Client: A tyrosine in a loop of the target, a CDI immunity protein domain-containing protein, meets several greasy side chains of this minibinder.

Target: MARTFRIEEEELLSIAHFPVKALFDMVPDSCFKSTIKYISNNSGFGENYGACVFWNDLDDYDKQNTPFYDGAEFGLHNGDEVIISTKELLYYLNLICKKYCEDHPEDNVEIMKYIDDFKIINKLC

Starting binder: MSRAERYIRKFGRSFENDPLFQEVERALKDGDIERALRLIKKAVESENEEKISQVKVIIAIVYKENPEIGRYLKKEFLRLAEQ

Computed backbone of the complex, before any changes:
């Protein structure tokens, strides 16, 4: 059972990044590894109240009407949304994965592999 | 419908039909903090990951809108989760 919040308000790089906190906080532990795996390939994911959307997740209509963006859009059902850069997303991934692996040390190798994959696909190494 | 809402529906399911989220939101709109706490306690006691995750999101939203109430709900949630 996830007994803590994944991102504290004080850990946000900007108050505008609240949707990032909300979306990751709603990810249950049983879904955490698969969520990181999706992100590691720049693939979006969704939960009950929000979605993380990479440019390549957009359909043809949205791509025509949206300037290209590096990183991902985090949007909530209440209309709060923000686009964060890939570097900002890496910061949050390191933060939440460190906390997750403290509670789930058996998953450390798998989680670190996904973070490395994310860095490689996005040329952050 | 916003772009985020379309992709929420594409990737996940909406809270719109979730009774727990609606009940807690309604209690908070009514100013009934005691009822909101009873619903939060029920969710924690259920040990249902999805209900607990919903409660965490509701607390985060409340914290953003009213830090005094949000901080109180967060404190009580963490206390209940430690039992």
């Amino acid at each position: 059972m996830a007994r803590t919040f994944r991102i504290e308000e004080e850990e946000l790089l900007s108050i505008a990044h609240f949707p990032v906190k909300a979306l990751f906080d709603m990810v249950p532990d049983s879904c955490f590894k698969s969520t990181i795996k999706y992100i590691s390939n720049n693939s979006g994911f969704g939960e009950n109240y929000g979605a993380c959307v990479f440019w390549n997740d957009l359909d043809d209509y949205d791509k025509q009407n949206t300037p290209f963006y590096d990183g991902a859009e985090f949007g909530l059902h209440n209309g709060d949304e923000v686009i964060i850069s890939t570097k900002e997303l890496l910061y949050y991934l390191n933060l939440i994965c460190k906390k997750y692996c403290e509670d789930h040390p058996e998953d450390n190798v798998e989680i670190m592999k996904y973070i490395d994959d994310f860095k490689i696909i996005n040329k952050l190494c | 419908m916003s772009r985020a809402e379309r992709y929420i529906r594409k990737f996940g399911r909406s809270f719109e039909n979730d009774p727990l989220f609606q009940e807690v939101e309604r209690a908070l709109k009514d100013g009934d903090i005691e009822r909101a706490l009873r619903l939060i306690k029920k969710a924690v006691e259920s040990e249902n990951e999805e209900k607990i995750s919903q409660v965490k999101v509701i607390i985060a939203i409340v914290y953003k809108e009213n830090p005094e109430i949000g901080r109180y709900l967060k404190k009580e949630f963490l206390r209940l989760a430690e039992q």

How do they fit together?

Consultant: That is the target's Tyr49, touched by the binder's Ile8, Phe15, Phe21 and Ile61. Binder helix 1 also reaches the acidic target residues Asp62 and Glu73, while helices 4 and 5 gather around the target's Phe5. All structures and outcomes here are computed, with no binder made or measured. Each variant is compared with the reference, the best design so far.

Client: What does E5K+A60V+A81F do?

Consultant: Predicted binding is essentially unchanged, so the start remains the reference. In helix 4, Val60 extends alanine's contact with the target's Phe18 to Phe5, Lys21 and Ala22. Binder position 5 shifts from target His77 to Gly79, and position 81 stays against target Arg3. The added bulk brings no net gain in this combination.

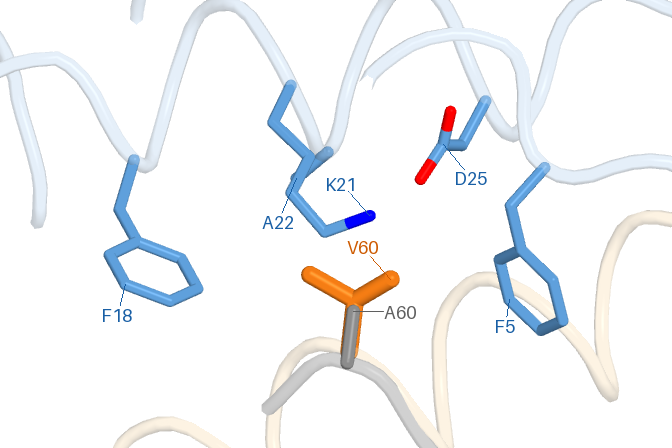
A60V beside target Phe5, Phe18, Lys21 and Ala22, with the old side chain gray, the new one orange and target residues blue. Dashes in these pictures mark polar contacts in a single prediction; some don't hold up in repeat predictions, and the text doesn't count them.

Client: And G12A+V57A, in a loop and helix 4?

Consultant: The pair is computed to be favorable and becomes the reference. Ala12 only grazes the target's Gly46 and Glu47, and Ala57 keeps valine's contact with target Met26. The binder's Arg13 gains a hydrogen bond to target Thr35. Alanine may stiffen the loop or let the helix settle closer, but neither edit is tried alone.

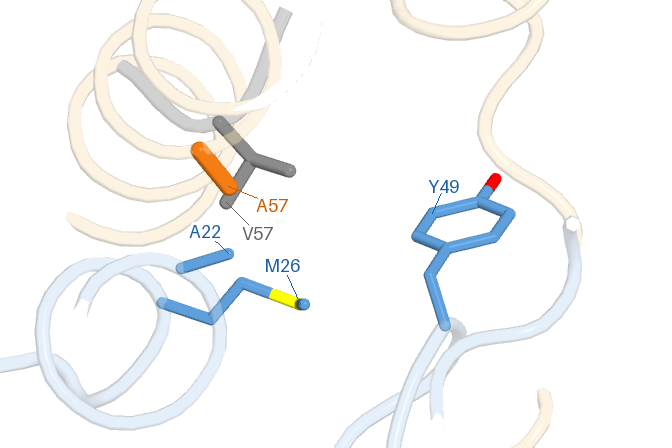
V57A with target Ala22, Met26 and Tyr49.

Client: How about Q22F, in helix 2?

Consultant: It is computed to be neutral and is not kept. Glutamine hardly reaches the target's Tyr49, whereas phenylalanine rests against it. Pairing aromatic rings is chemically reasonable, yet yields no clear benefit here.

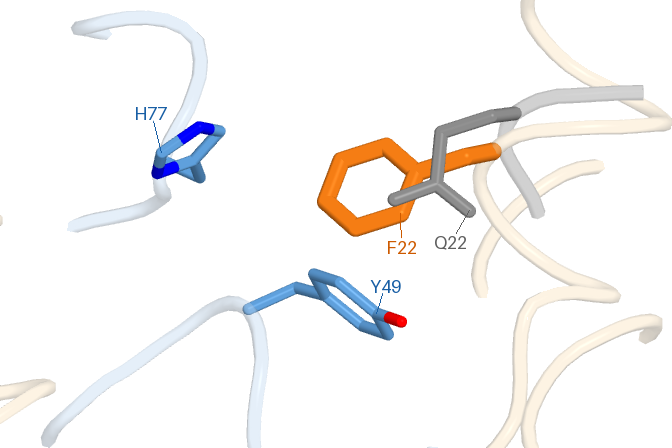
Q22F with target Tyr49 and His77.

Client: What comes of R3K+K56G?

Consultant: This variant is predicted to bind more weakly, so the reference stands. In helix 1, Lys3 keeps arginine's salt bridge to target Glu73 but loses the hydrogen bond to Thr66 and contact with Leu58 and Asp62. In helix 4, Gly56 gives up lysine's hydrogen bond to the target's Thr4 backbone and most of its contact with Phe5. Either loss could matter, and glycine may also loosen the helix.

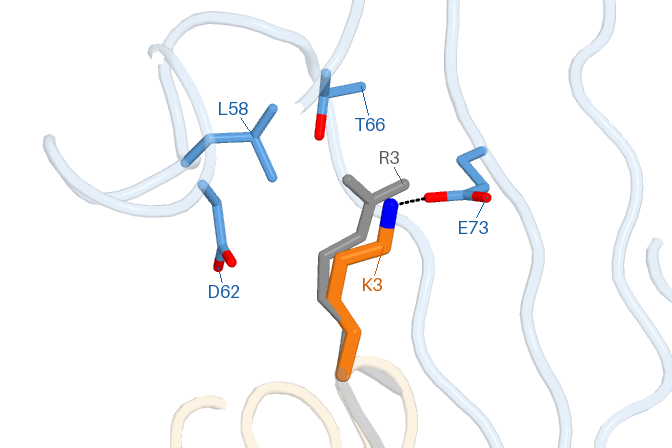
R3K with target Leu58, Asp62, Thr66 and Glu73.

Client: What about Q22Y?

Consultant: Predicted binding stays level, and glutamine remains. The new ring reaches the target's Tyr49 and His77, while the binder's Arg13 loses its bond to target Thr35. As with phenylalanine, more contact at this position is not enough in itself.

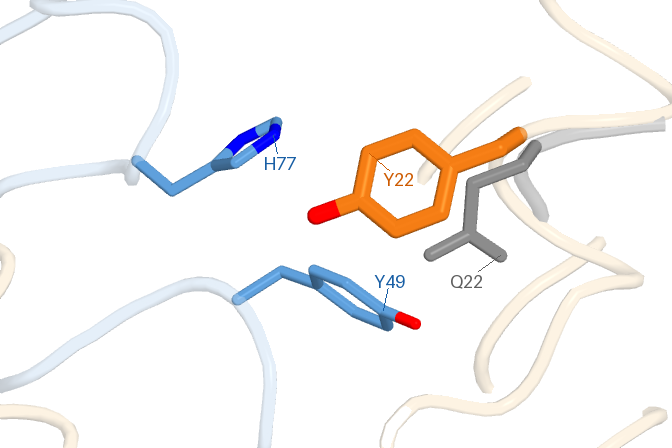
Q22Y with target Tyr49 and His77.

Client: How does K56F+Y63G+K64V fare, all in helix 4?

Consultant: It is computed to be unfavorable and is dropped. Phe56 lies against the target's Arg3, Thr4, Phe5 and Asp25 but cannot donate lysine's hydrogen bond. Gly63 loses most of tyrosine's contact with target Glu9 and Phe18, and Val64 touches target Asp80 without the former salt bridge. Lost polar bonds, the missing ring or a more flexible helix could each contribute.

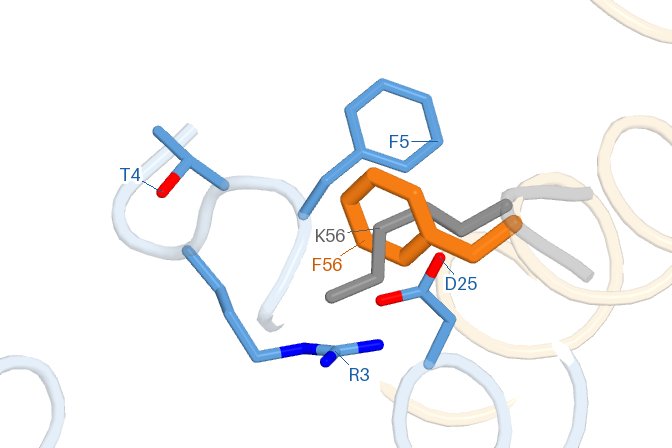
K56F with target Arg3, Thr4, Phe5 and Asp25.

Client: And E50H, in the same helix?

Consultant: The variant is predicted to bind more tightly and takes over as the reference. Glutamate only brushes the target's Pro28, while histidine sits against it, plausibly because a flat ring suits proline's nonpolar surface better than a carboxylate does. Elsewhere, binder Tyr7 gains contact with target Asp62, and binder Arg13 hydrogen-bonds to target Ser34.

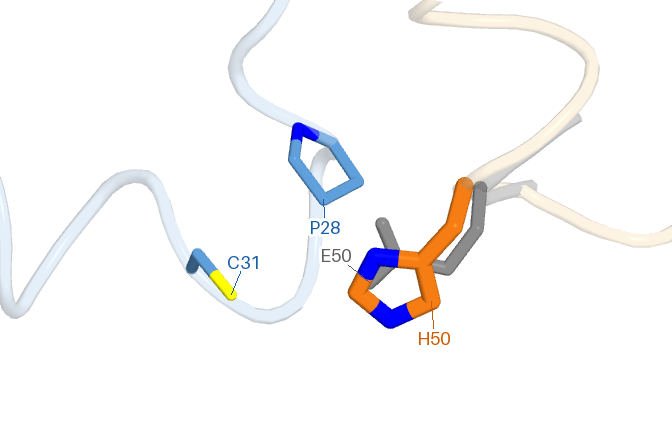
E50H with target Pro28 and Cys31.

Client: What happens with F15Y+A60E?

Consultant: Weaker binding is predicted, and neither edit is kept. In the binder's loop, Tyr15 turns phenylalanine's contact with target Glu47 into a hydrogen bond. Glu60 forms a salt bridge to the target's Lys21, which alanine merely touches, but also puts a negative charge near Asp25 and against Phe5 and Phe18. Repulsion and partial burial of that charge may outweigh the new bonds, though Tyr15 could share the blame.

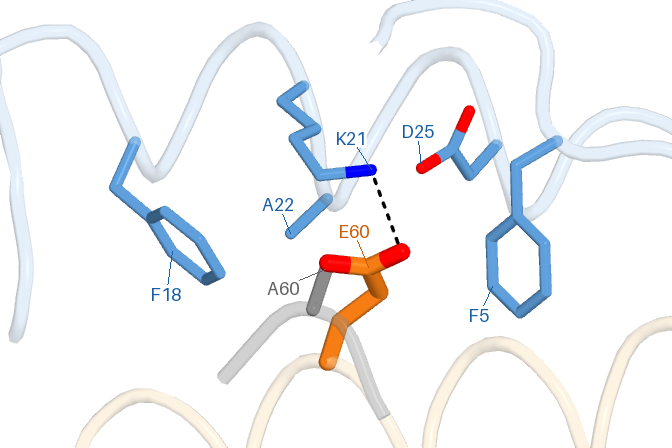
A60E with target Phe5, Phe18, Lys21, Ala22 and Asp25.

Client: What is the effect of R6K, in helix 1?

Consultant: It makes no appreciable difference to predicted binding, so arginine stays. Arginine pairs with the target's Asp62, and lysine with both Asp59 and Asp62. Either positive side chain seems to serve this acidic patch.

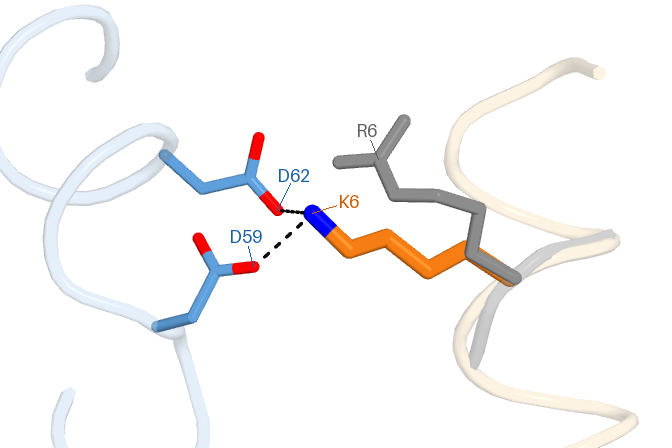
R6K with target Asp59 and Asp62.

Client: And R3F+E25W?

Consultant: That is computed to be strongly unfavorable and is discarded. Phe3 touches the target's Leu58 and Glu73 but can make neither arginine's salt bridge to Glu73 nor its hydrogen bond to Thr66. In helix 2, Trp25 loses glutamate's hydrogen bond to target His77 and finds no lasting partner. Both edits strip polar target groups of a bond, which probably contributes to the drop.

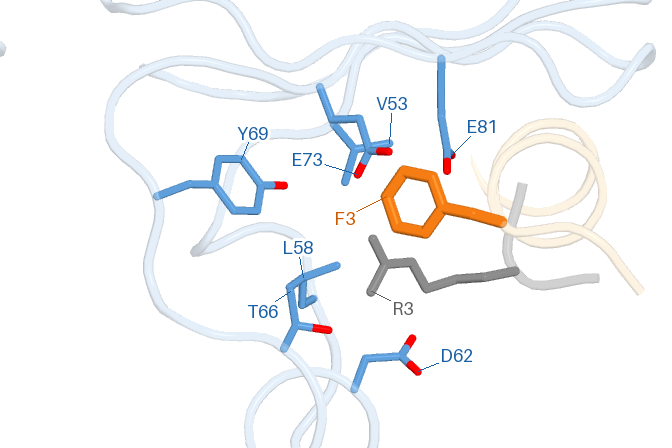
R3F with target Leu58, Asp62, Thr66 and Glu73.

Client: Where does E5Q+K64A land?

Consultant: Tighter binding is predicted, making it the new reference. In helix 1, Gln5 hydrogen-bonds to the backbone of target His77, which glutamate scarcely contacts; an amide can donate a hydrogen bond where a carboxylate cannot. Ala64 still touches target Phe18 but loses the salt bridge to Asp80. That bridge appears dispensable here, although the credit cannot be divided between the edits.

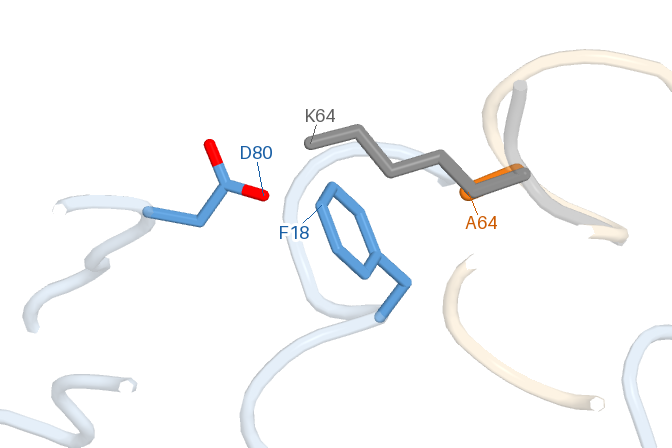
K64A with target Phe18 and Asp80.

Client: What about N17D, in a loop?

Consultant: The edit is computed to be neutral, leaving the reference unchanged. Neither asparagine nor aspartate holds a consistent contact with the target, which fits that result.

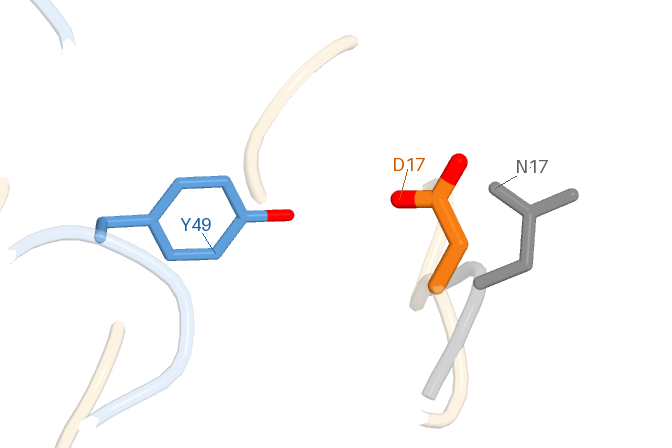
N17D with target Tyr49.

Client: How does Y7F+I8L do, in helix 1?

Consultant: It is predicted to bind far more weakly and is set aside. Without tyrosine's hydroxyl, Phe7 loses the hydrogen bonds to the target's Asp62 and the backbone of Asp59. Leu8 keeps isoleucine's contact with target Gly50 and Ala51 and adds Gly46, but leaves Asn48, Tyr49 and His77. These look like conservative edits, yet the hydroxyl, the side-chain branching or both appear to matter greatly.

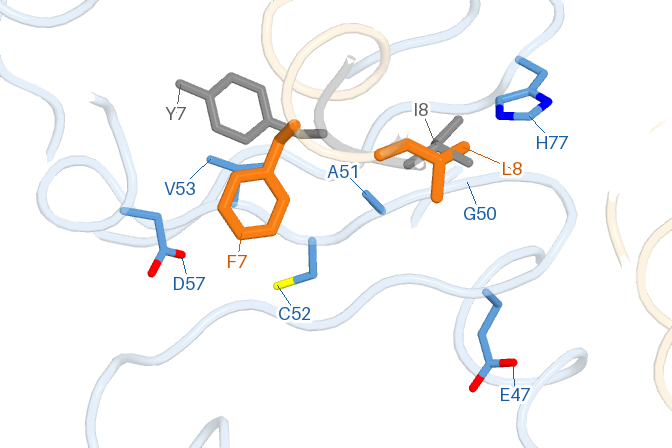
Y7F+I8L with target Gly50, Ala51, Val53, Asp57 and His77.

Client: And F11H+E49N+K74T?

Consultant: This set is computed to be highly unfavorable, and the reference holds. The variant cannot be placed reliably on the target, so its contacts are unknown. In the reference, Phe11 in helix 1 covers target Gly44, Phe45 and Asp57. Glu49 in helix 4 meets target Pro28 and hydrogen-bonds to Ser30. Lys74 in helix 5 lies along target Phe5 and pairs with Glu8 and Glu9. Disturbing these separate patches together may be too much.

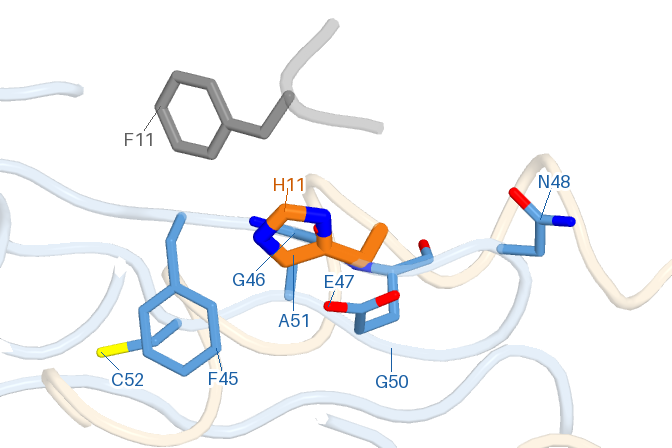
F11H, laid onto the earlier design's pose, with target Phe45, Gly46, Glu47 and Asn48.

Client: What does N17D+Q22I+S53G give?

Consultant: The combination is computed to be favorable and is carried forward. Asp17 still has no stable partner. Ile22 settles against the target's Tyr49, which glutamine only skims, while Gly53 in helix 4 retains little of serine's contact with target Met26. The contacts do not explain the gain well: N17D alone is neutral, and so are the aromatic residues at position 22 that also reach Tyr49. Isoleucine's shape, the room left by glycine or their combination may help.

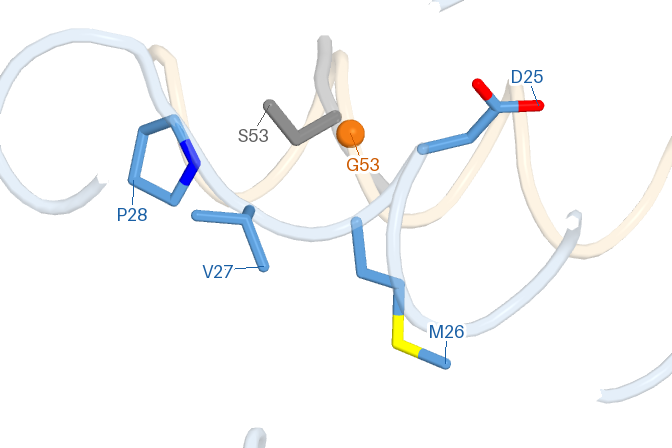
S53G with target Asp25, Met26, Val27 and Pro28.

Client: What about F21P+Y63Q?

Consultant: The variant is predicted to bind more weakly and is not adopted. Pro21 keeps phenylalanine's contact with target Tyr49 but loses His77, and proline may distort helix 2. Gln63 retains tyrosine's contact with target Glu9, adds a hydrogen bond to it and touches Phe18. Proline is the likelier culprit on chemical grounds, but it is not tried alone.

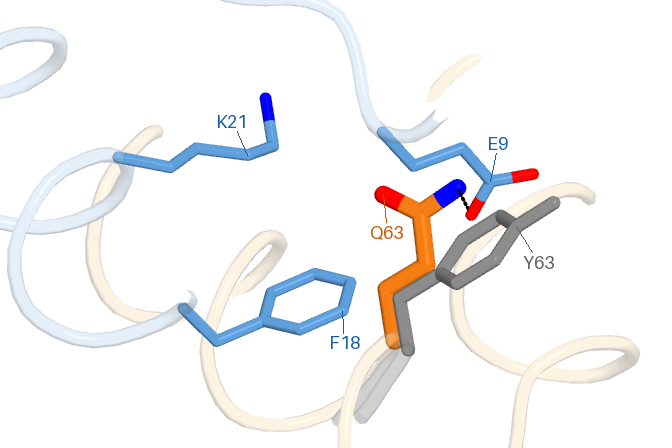
Y63Q with target Glu9, Phe18 and Lys21.

Client: Which design comes out best overall?

Consultant: The one carrying E5Q+G12A+N17D+Q22I+E50H+S53G+V57A+K64A. It is predicted to bind far more tightly than the start, with a confidently modelled interface.

Final binder: MSRAQRYIRKFARSFEDDPLFIEVERALKDGDIERALRLIKKAVESENEHKIGQVKAIIAIVYAENPEIGRYLKKEFLRLAEQ

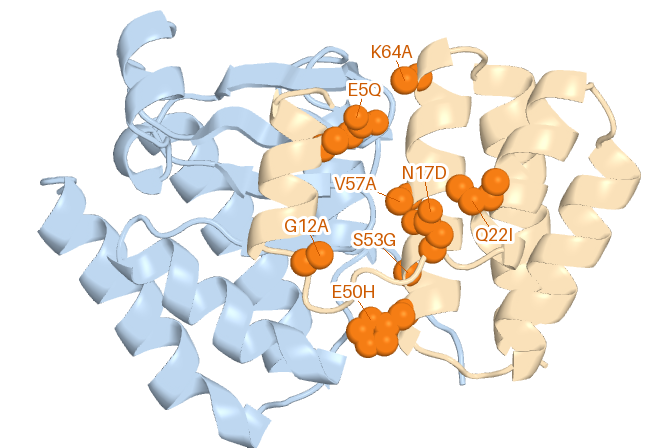
The whole final complex, with the target pale blue, the binder pale orange and side chains that differ from the start as orange spheres.

Client: So what does this target want from a binder?

Consultant: The predictions favor keeping the polar anchors of binder helix 1: Arg3 for target Thr66 and Glu73, Tyr7 for target Asp59 and Asp62, and arginine or lysine at position 6. They also favor nonpolar cover, with binder Ile8, Phe21 and Ile22 around target Tyr49, and binder Phe11 on target Phe45.

Along helices 4 and 5, the favored binder has Glu49 and His50 at target Pro28, with Lys56 bonding to the target's Thr4 backbone and Lys74 pairing with its Glu8 and Glu9. Binder Ile59, Phe77 and Leu78 surround target Phe5, though they are never varied. Small side chains at binder positions 53, 57, 60 and 64 appear to suit the target surface around Phe18, Ala22 and Met26.

The predictions argue against trading the polar anchors for aromatic rings that lack their bonding groups, placing an acid near target Asp25, or putting proline at binder position 21 or glycine at 56 or 63. Those warnings all come from combined edits, so each is an inference. Extra contact alone does not reliably improve predicted binding.